Biochemist: The target is the sulfur relay protein DsrH from Thalassotalea: MSTLHLIRGSALNNNFDHYQSLVSVDDDVILMDDGCYNVNILWLATLSTNRIFVVTEHMQARGLTVPEGVMEITAKQLPKQLFKHTNNITWT

The starting nanobody is: QVQLQESGGGLVQAGSSLRLACAATGSIADMNILGWYRQAPGKQRGMVAIILKRGTIYYADSVKGRFTISRDNAKNTVYLQMNSLKPEDTATYYCHARRWVTTDDVVDAYDYWGQGTQVTVSS

Co-folded model of the target and the binder:
């Protein structure tokens, strides 16, 4: 059983330390909204999972470039991505 | 379907070197991520080193400067050169490969894991 982690805010403006221990190797991480600003922070490379997704439209709205190793999903695809998992944790 | 098998683990003294190898039964050239993870007793499995498809490499801070990841696409093998080993490096080391896939508008990945190889570093 895997957990979906929704990150909607920047680690620069929020303390996410307590969430990091909840991430397992099989979990998915979606960066959306202001969470997209985390895409270039090295701490993402040190999470137990490297299954990192970004919402393309949210990246574009912020002028951000998607680095290699991060998967893109469109806003249209997002509902099906959310339904892949039975457990969700939102980081705010 | 890709199968991964690690080798090269063992019991060594602190300060020693080891070289791990991960042999794949299929092509590794098209994998989006290749890497090594490790798990010590009572800890979560954590990233040690990864190579991305375009060649970018990341290391965990605890191994940076001591460990080197490499690959040989012709041999379908991923290596981890481990120098200046410390007791804290004691763990089971797992090879990992990921290939991205999109089916029915769902973006996902196939993850392949080896069985693991034990590295024990005595003081």
């Amino acid at each position: 059983m895997s957990t979906l982690h929704l990150i909607r805010g920047s680690a620069l403006n929020n303390n996410f330390d307590h969430y990091q221990s909840l991430v397992s190797v099989d979990d998915d991480v979606i960066l959306m909204d202001d969470g997209c600003y985390n895409v270039n922070i090295l701490w993402l490379a040190t999470l137990s999972t490297n299954r990192i997704f970004v919402v393309t439209e949210h990246m574009q709205a912020r002028g951000l470039t998607v680095p290699e190793g991060v998967m893109e999903i469109t806003a249209k695809q997002l509902p099906k991505q959310l339904f892949k998992h039975t457990n969700n944790i939102t980081w705010t | 379907q890709v199968q991964l098998q690690e080798s090269g683990g063992g019991l060594v003294q602190a300060g020693s070197s080891l070289r791990l190898a991960c042999a794949a039964t299929g092509s590794i050239a098209d994998m989006n991520i290749l890497g090594w993870y490790r798990q010590a007793p009572g800890k979560q499995r954590g990233m040690v080193a990864i190579i991305l498809k375009r060649g970018t490499i990341y290391y965990a801070d605890s191994v940076k400067g001591r460990f080197t990841i490499s690959r040989d696409n012709a041999k379908n093998t991923v290596y981890l050169q481990m120098n200046s080993l410390k007791p804290e490096d004691t763990a089971t080391y797992y090879c990992h490969a990921r290939r991205w896939v999109t089916t029915d508008d769902v973006v996902d990945a196939y993850d392949y894991w080896g069985q693991g190889t034990q590295v024990t570093v005595s003081s």

How does it sit?

Structural biologist: All structures and outcomes here are computed, not measured. Numbering runs sequentially along each chain, without an antibody scheme. In CDR3, Trp100 and Val107 cover a largely nonpolar target patch around Met71, while Asp108 and Asp111 form salt bridges with the target's Arg51, and Asp108 also with Lys84. CDR2 meets the target's Glu68, and the framework rests against its Val25. This design is our initial baseline.

Biochemist: What happens with R98E, W100Y and V106T in CDR3?

Structural biologist: The mutant ranks far lower, with no reliable pose. In the baseline, Arg98 hydrogen-bonds to the target's Asn50, Trp100 covers its Gly69, Val70 and Met71, and Val106 lies against its Lys80 and Lys84. All three side chains shrink or gain polarity, so the cause cannot be singled out.

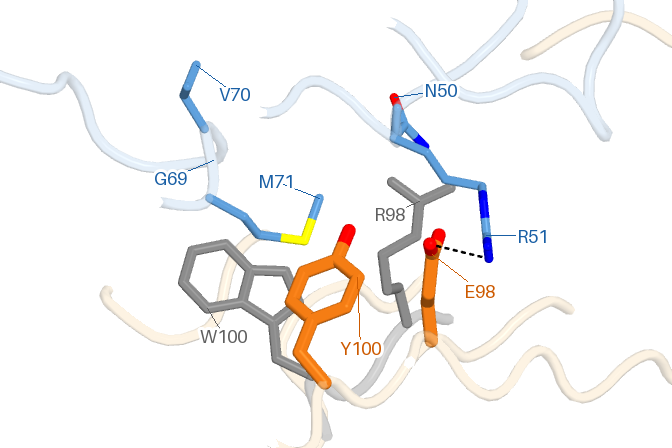
R98E and W100Y near the target's Asn50, Arg51 and Met71, with old side chains gray, new ones orange and target residues blue. In every panel, a dashed line is a polar contact in that particular model; the text goes by what most predictions agree on, which may be fewer bonds.

Biochemist: And I33T in CDR1, with G55Y and T56H in CDR2?

Structural biologist: This also ranks far lower, and its placement is uncertain. Ile33 rests on the target's Asn50, whereas Gly55 and Thr56 only graze its Glu68. Threonine offers less nonpolar surface, and replacing glycine could strain the loop.

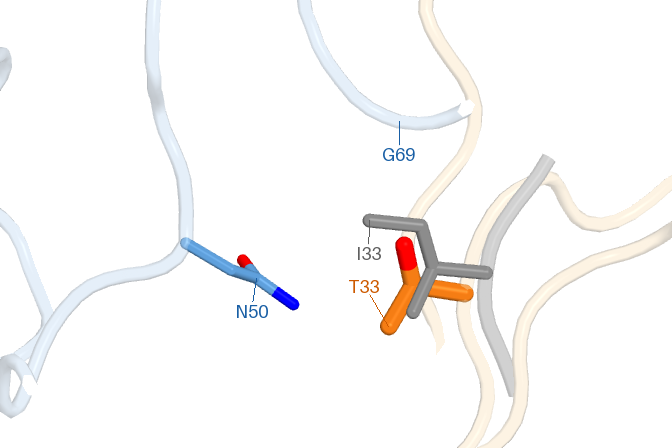
I33T beside the target's Asn50 and Gly69.

Biochemist: How about L52F, W100L and D105P?

Structural biologist: They rank far lower, without a trustworthy pose. Leu52 in CDR2 normally lies against the target's Glu68 and Gly69, and Asp105 brushes its Gln77 and Gln81. Leucine probably covers less than Trp100's broad ring, though proline might also distort CDR3.

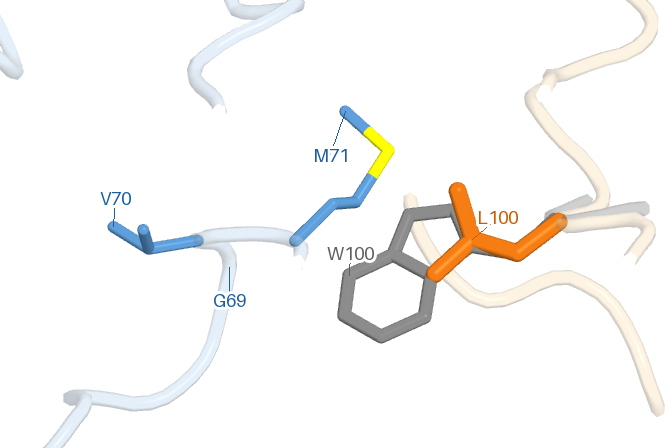
W100L by the target's Gly69, Val70 and Met71.

Biochemist: What about L52V, V106Q and D108H?

Structural biologist: The mutant ranks about level, so the baseline stays. Val52 keeps contact with the target's Glu68 but loses Gly69. His108 gives up the salt bridges to the target's Arg51 and Lys84, while Gln106 gains a hydrogen bond to that lysine. Gains may offset losses, but Asp108's bridges appear dispensable in this combination.

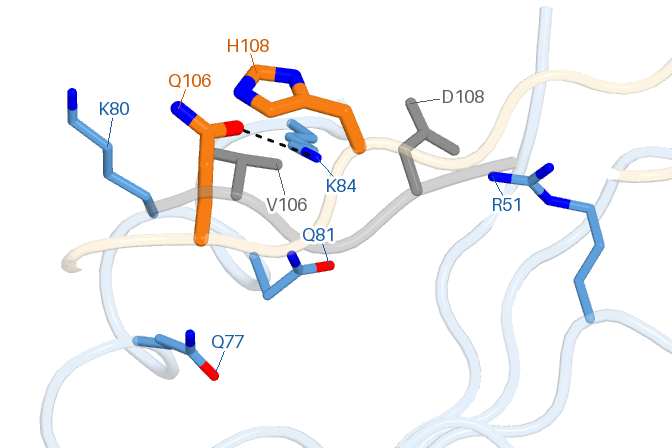
V106Q and D108H near the target's Arg51, Lys80 and Lys84.

Biochemist: Suppose we take I33L, L52I and G55S?

Structural biologist: That ranks lower. Leu33 and Ile52 preserve their predecessors' contacts, and Ser55 makes no lasting one. However, the backbones of the binder's Lys53 and Arg54 lose their hydrogen bonds to the target's Glu68. Thr56 gains one, but the rearranged loop may fit less well.

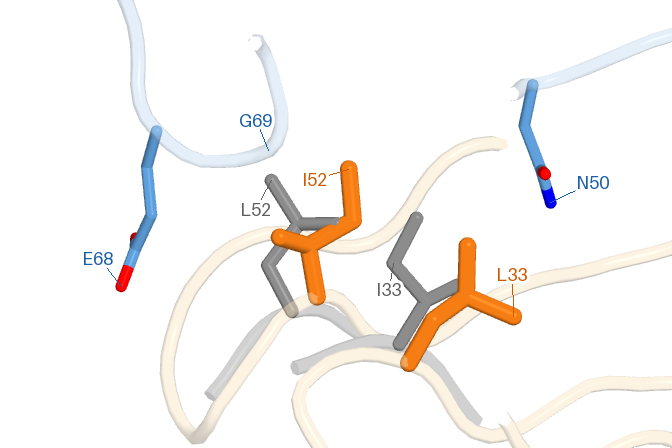
L52I and I33L beside the target's Asn50, Glu68 and Gly69.

Biochemist: How do I33K, L52Q and D108Y fare?

Structural biologist: They rank far lower, and no dependable pose emerges. Polar groups replace the hydrocarbon lying against the target's Asn50, Glu68 and Gly69, and burying them could be costly. Tyrosine also removes the charge facing its Arg51 and Lys84.

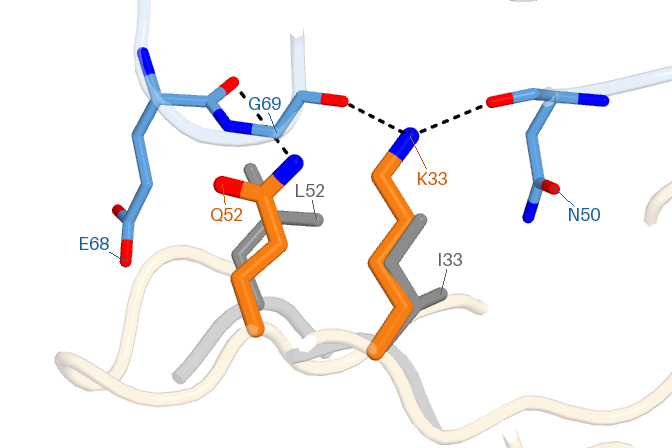
I33K and L52Q near the target's Asn50, Glu68 and Gly69.

Biochemist: And L52I with D108W and A109F?

Structural biologist: Again the ranking is far lower and the pose unresolved. Ala109 in CDR3 only skims the target's Arg51 and Met71. Large rings there and at neighbouring position 108 may crowd the loop, although L52I could contribute too.

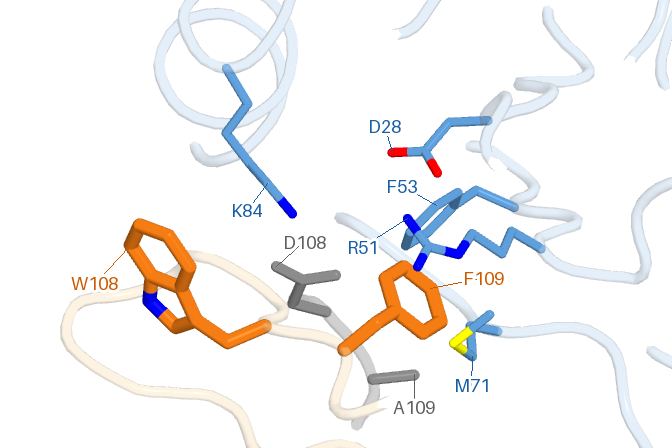
A109F and D108W near the target's Arg51, Phe53, Met71 and Lys84.

Biochemist: What do I33P, L52I and A109P give?

Structural biologist: A mutant that ranks far lower and cannot be placed with confidence. Proline restricts the backbone and removes its amide hydrogen, which could reshape CDR1 by the target's Asn50 or CDR3 by its Arg51.

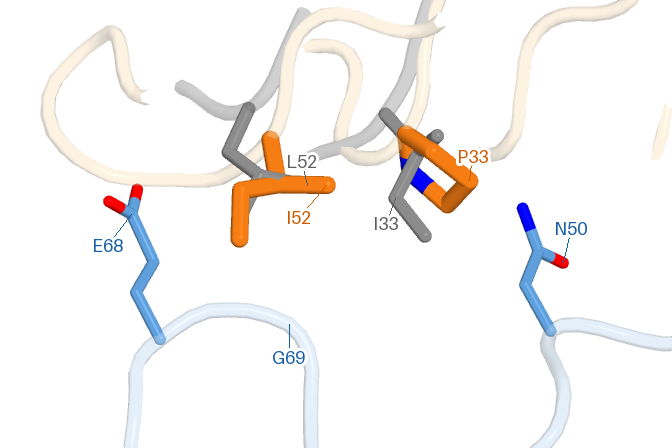
L52I and I33P laid onto the baseline pose, near the target's Asn50, Glu68 and Gly69.

Biochemist: What about R54N, D104G and D108E?

Structural biologist: Together they rank far lower, with no credible pose. The baseline's Arg54 and Asp104 hydrogen-bond through backbone atoms to the target's Glu68 and Lys80, respectively, and Glu108 retains the negative charge. These interactions could all survive in principle, so the contacts do not explain the drop.

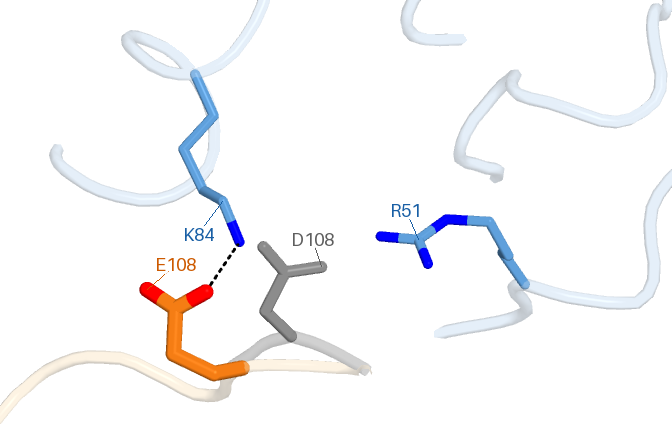
D108E with the target's Arg51 and Lys84.

Biochemist: And L52F, Y58S and V106E?

Structural biologist: This mutant ranks lower. Phe52 keeps leucine's contacts, and Glu106 adds a salt bridge to the target's Lys84. But Ser58 loses the tyrosine's packing against the target's Leu42 and Ala45, and the binder's Ile33 leaves Asn50. Lost packing plausibly outweighs the exposed charge pair.

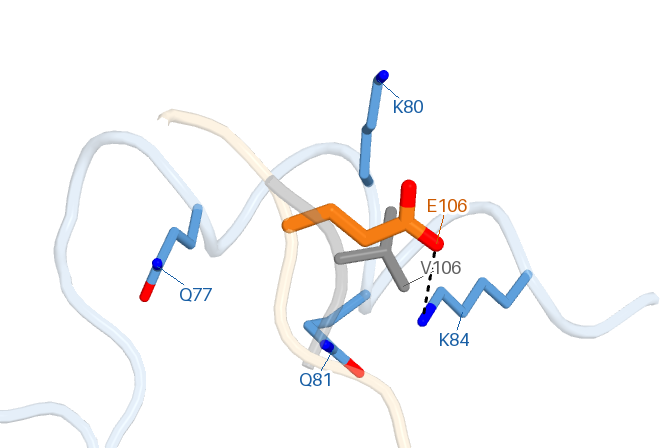
V106E near the target's Lys80 and Lys84.

Biochemist: Where do G55K, R98K and D108Y land?

Structural biologist: They rank lower, and the pose is uncertain. Lys98 retains a positive charge by the target's Arg51 but has fewer hydrogen-bonding options for its Asn50 than arginine. Asp108's charge and Gly55's flexibility disappear too, leaving several possible causes.

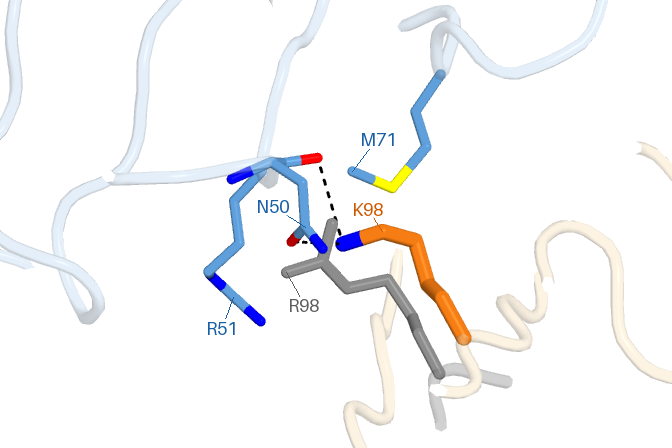
R98K near the target's Asn50, Arg51 and Met71.

Biochemist: How about R98H, W100E and V107H?

Structural biologist: The result ranks far lower, with no convincing placement. Val107 normally nestles against the target's Phe53, Met71 and Ile73. Histidine there and glutamate in place of Trp100 bring polar groups to a greasy surface, a likely mismatch. His98 may also miss the target's Asn50.

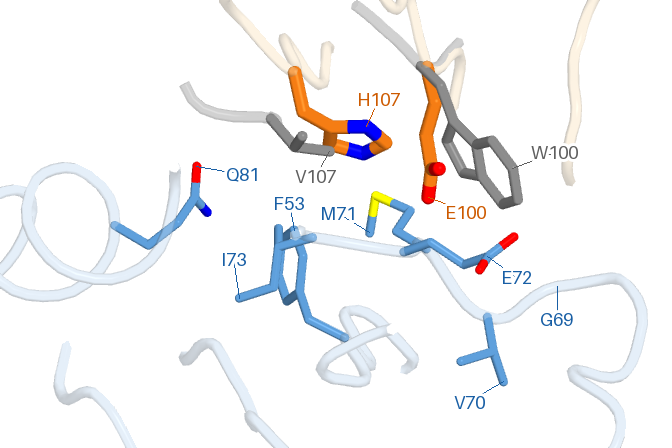
V107H and W100E laid onto the baseline pose, near the target's Phe53, Met71 and Ile73.

Biochemist: What comes of Y58V, D104E and D111W?

Structural biologist: They rank far lower and yield no reliable pose. D104E conserves charge, but D111W removes a salt bridge to the target's Arg51, and Y58V removes the ring lying on its Leu42 and Ala45. Either loss could matter.

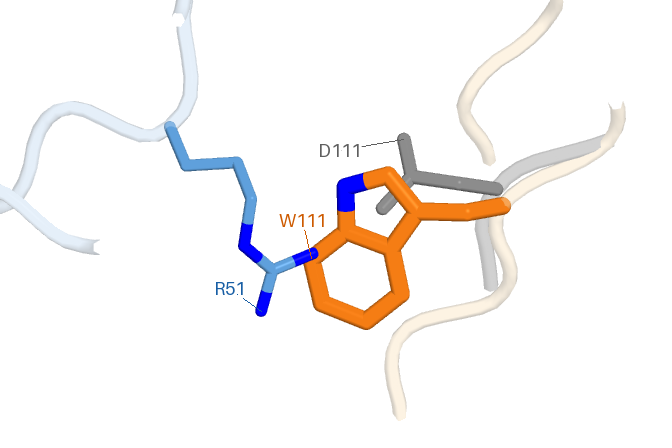
D111W laid onto the baseline pose, beside the target's Arg51.

Biochemist: And L52R, V107W and A109M?

Structural biologist: This combination ranks far lower, its position unresolved. Tryptophan is hydrophobic but may be too large for Val107's place against the target's Phe53 and Ile73. Met109 adds bulk nearby, and Arg52 adds charge where leucine was packed.

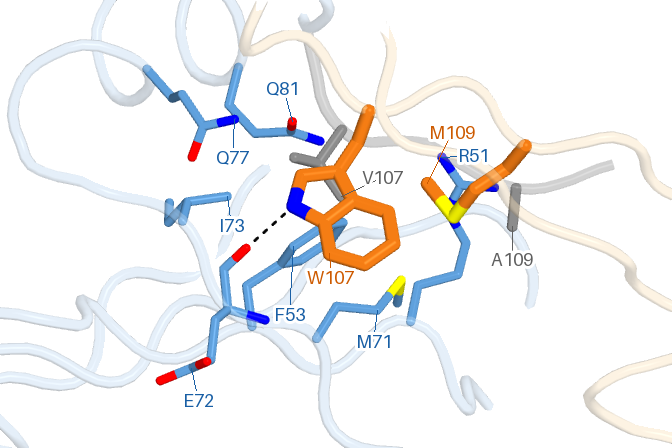
V107W and A109M near the target's Arg51, Phe53, Met71 and Ile73.

Biochemist: What about T56N, R98M and D105E?

Structural biologist: The mutant ranks higher and becomes the baseline, carrying all three forward. Met98 gives up arginine's hydrogen bonds but still packs against the target's Asn50, with no positive charge to repel its Arg51. That arginine gains a hydrogen bond to the binder's Ala109 backbone, though it loses Asp108. The longer Glu105 forms a salt bridge with the target's Lys80, while Asn56 still only grazes its Glu68. Less repulsion and the new bridge may both help. Since the glutamate and histidine mutants at 98 rank far lower, methionine's flexible, nonpolar chain may matter too.

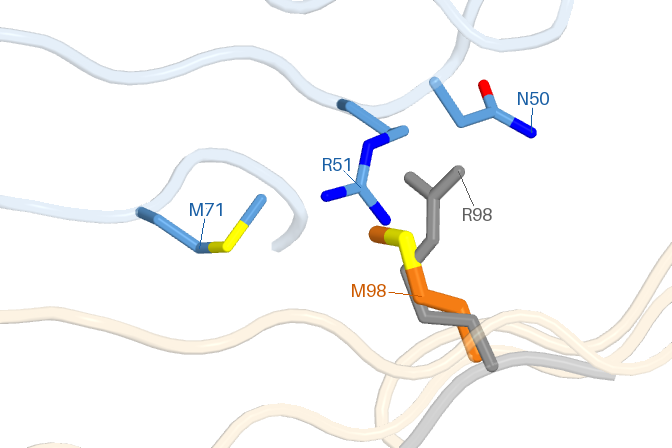
R98M beside the target's Asn50, Arg51 and Met71.

Biochemist: From there, what do D104A, A109G and D111S do?

Structural biologist: They rank lower. Ser111 loses the salt bridge and packing with the target's Arg51, although Asp108 regains its own bridge. Gly109 keeps the backbone hydrogen bond but no longer packs on the target's Met71. Asp104 makes only glancing contact in this baseline, so the other two substitutions are likelier causes.

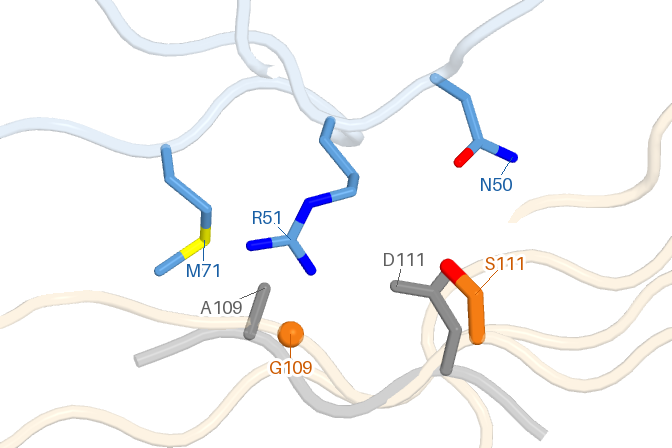
A109G and D111S near the target's Asn50, Arg51 and Met71.

Biochemist: And T102S, T103K and D104E in CDR3?

Structural biologist: This one ranks higher, and all three join the baseline. Ser102 gains a hydrogen bond to the target's Gln77, while Lys103 keeps threonine's backbone bond to it. Glu104 packs against the target's Lys76 and forms a salt bridge, probably thanks to its extra reach. D104E also appears in the much lower-ranking mutant with Y58V and D111W, so its value cannot be separated from its companions.

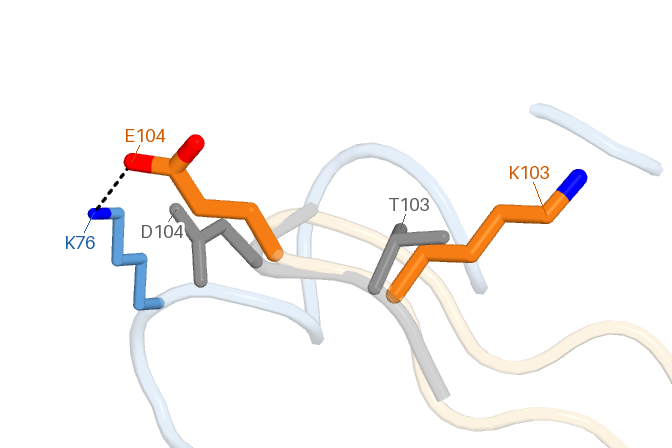
D104E and T103K near the target's Lys76.

Biochemist: What about I33L, R54S and A109S?

Structural biologist: The mutant ranks lower, so the baseline holds. Leu33 keeps the target's Asn50 but loses Gly69. Ser54 trades packing on the target's Glu68 for another hydrogen bond. Ser109 bonds to its Arg51 through the side chain instead of the backbone, and Val106 loses contact with its Lys84. The new polar contacts seemingly fail to repay the lost packing.

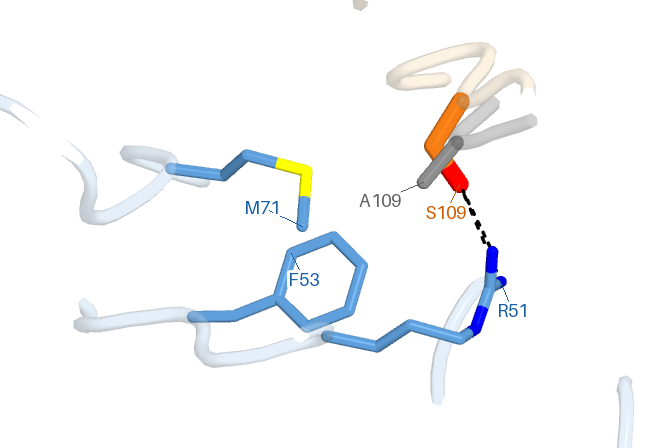
A109S near the target's Arg51, Phe53 and Met71.

Biochemist: Which design ranks highest overall?

Structural biologist: The one with T56N, R98M, T102S, T103K, D104E and D105E. It ranks far higher than the start, though confidence in its predicted interface is only moderate, and whether it really binds is unknown.

Its sequence is: QVQLQESGGGLVQAGSSLRLACAATGSIADMNILGWYRQAPGKQRGMVAIILKRGNIYYADSVKGRFTISRDNAKNTVYLQMNSLKPEDTATYYCHAMRWVSKEEVVDAYDYWGQGTQVTVSS

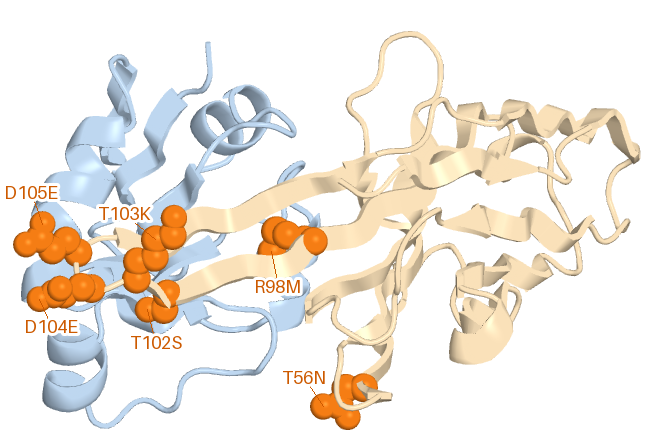
The final complex, with the target pale blue, the binder pale orange and side chains that differ from the start as orange spheres.

Biochemist: So what does this target want from a binder?

Structural biologist: The predictions favor a nonpolar core with acidic residues around it, although every substitution comes in a group, so individual roles are inferred. Keep the broad Trp100 over the target's Gly69 and Met71, compact Val107 against its Phe53, Met71 and Ile73, and small Ala109 beside its Arg51. Methionine suits position 98, against the target's Asn50.

Around that core, the predictions favor Asp111 facing the target's Arg51, Glu104 reaching its Lys76 and Ser102 bonding to its Gln77. Asp108 pairs with the target's Lys84 but seems more negotiable, and Glu105's bridge to Lys80 does not persist in the final model. Outside CDR3, retain the packing of Ile33 and Tyr58, an aliphatic residue at 52, and the CDR2 backbone bonds to the target's Glu68.

Avoid bulky replacements at 107 to 109, smaller or charged residues at 100, prolines in these loops, and trading away packing merely to add a polar contact.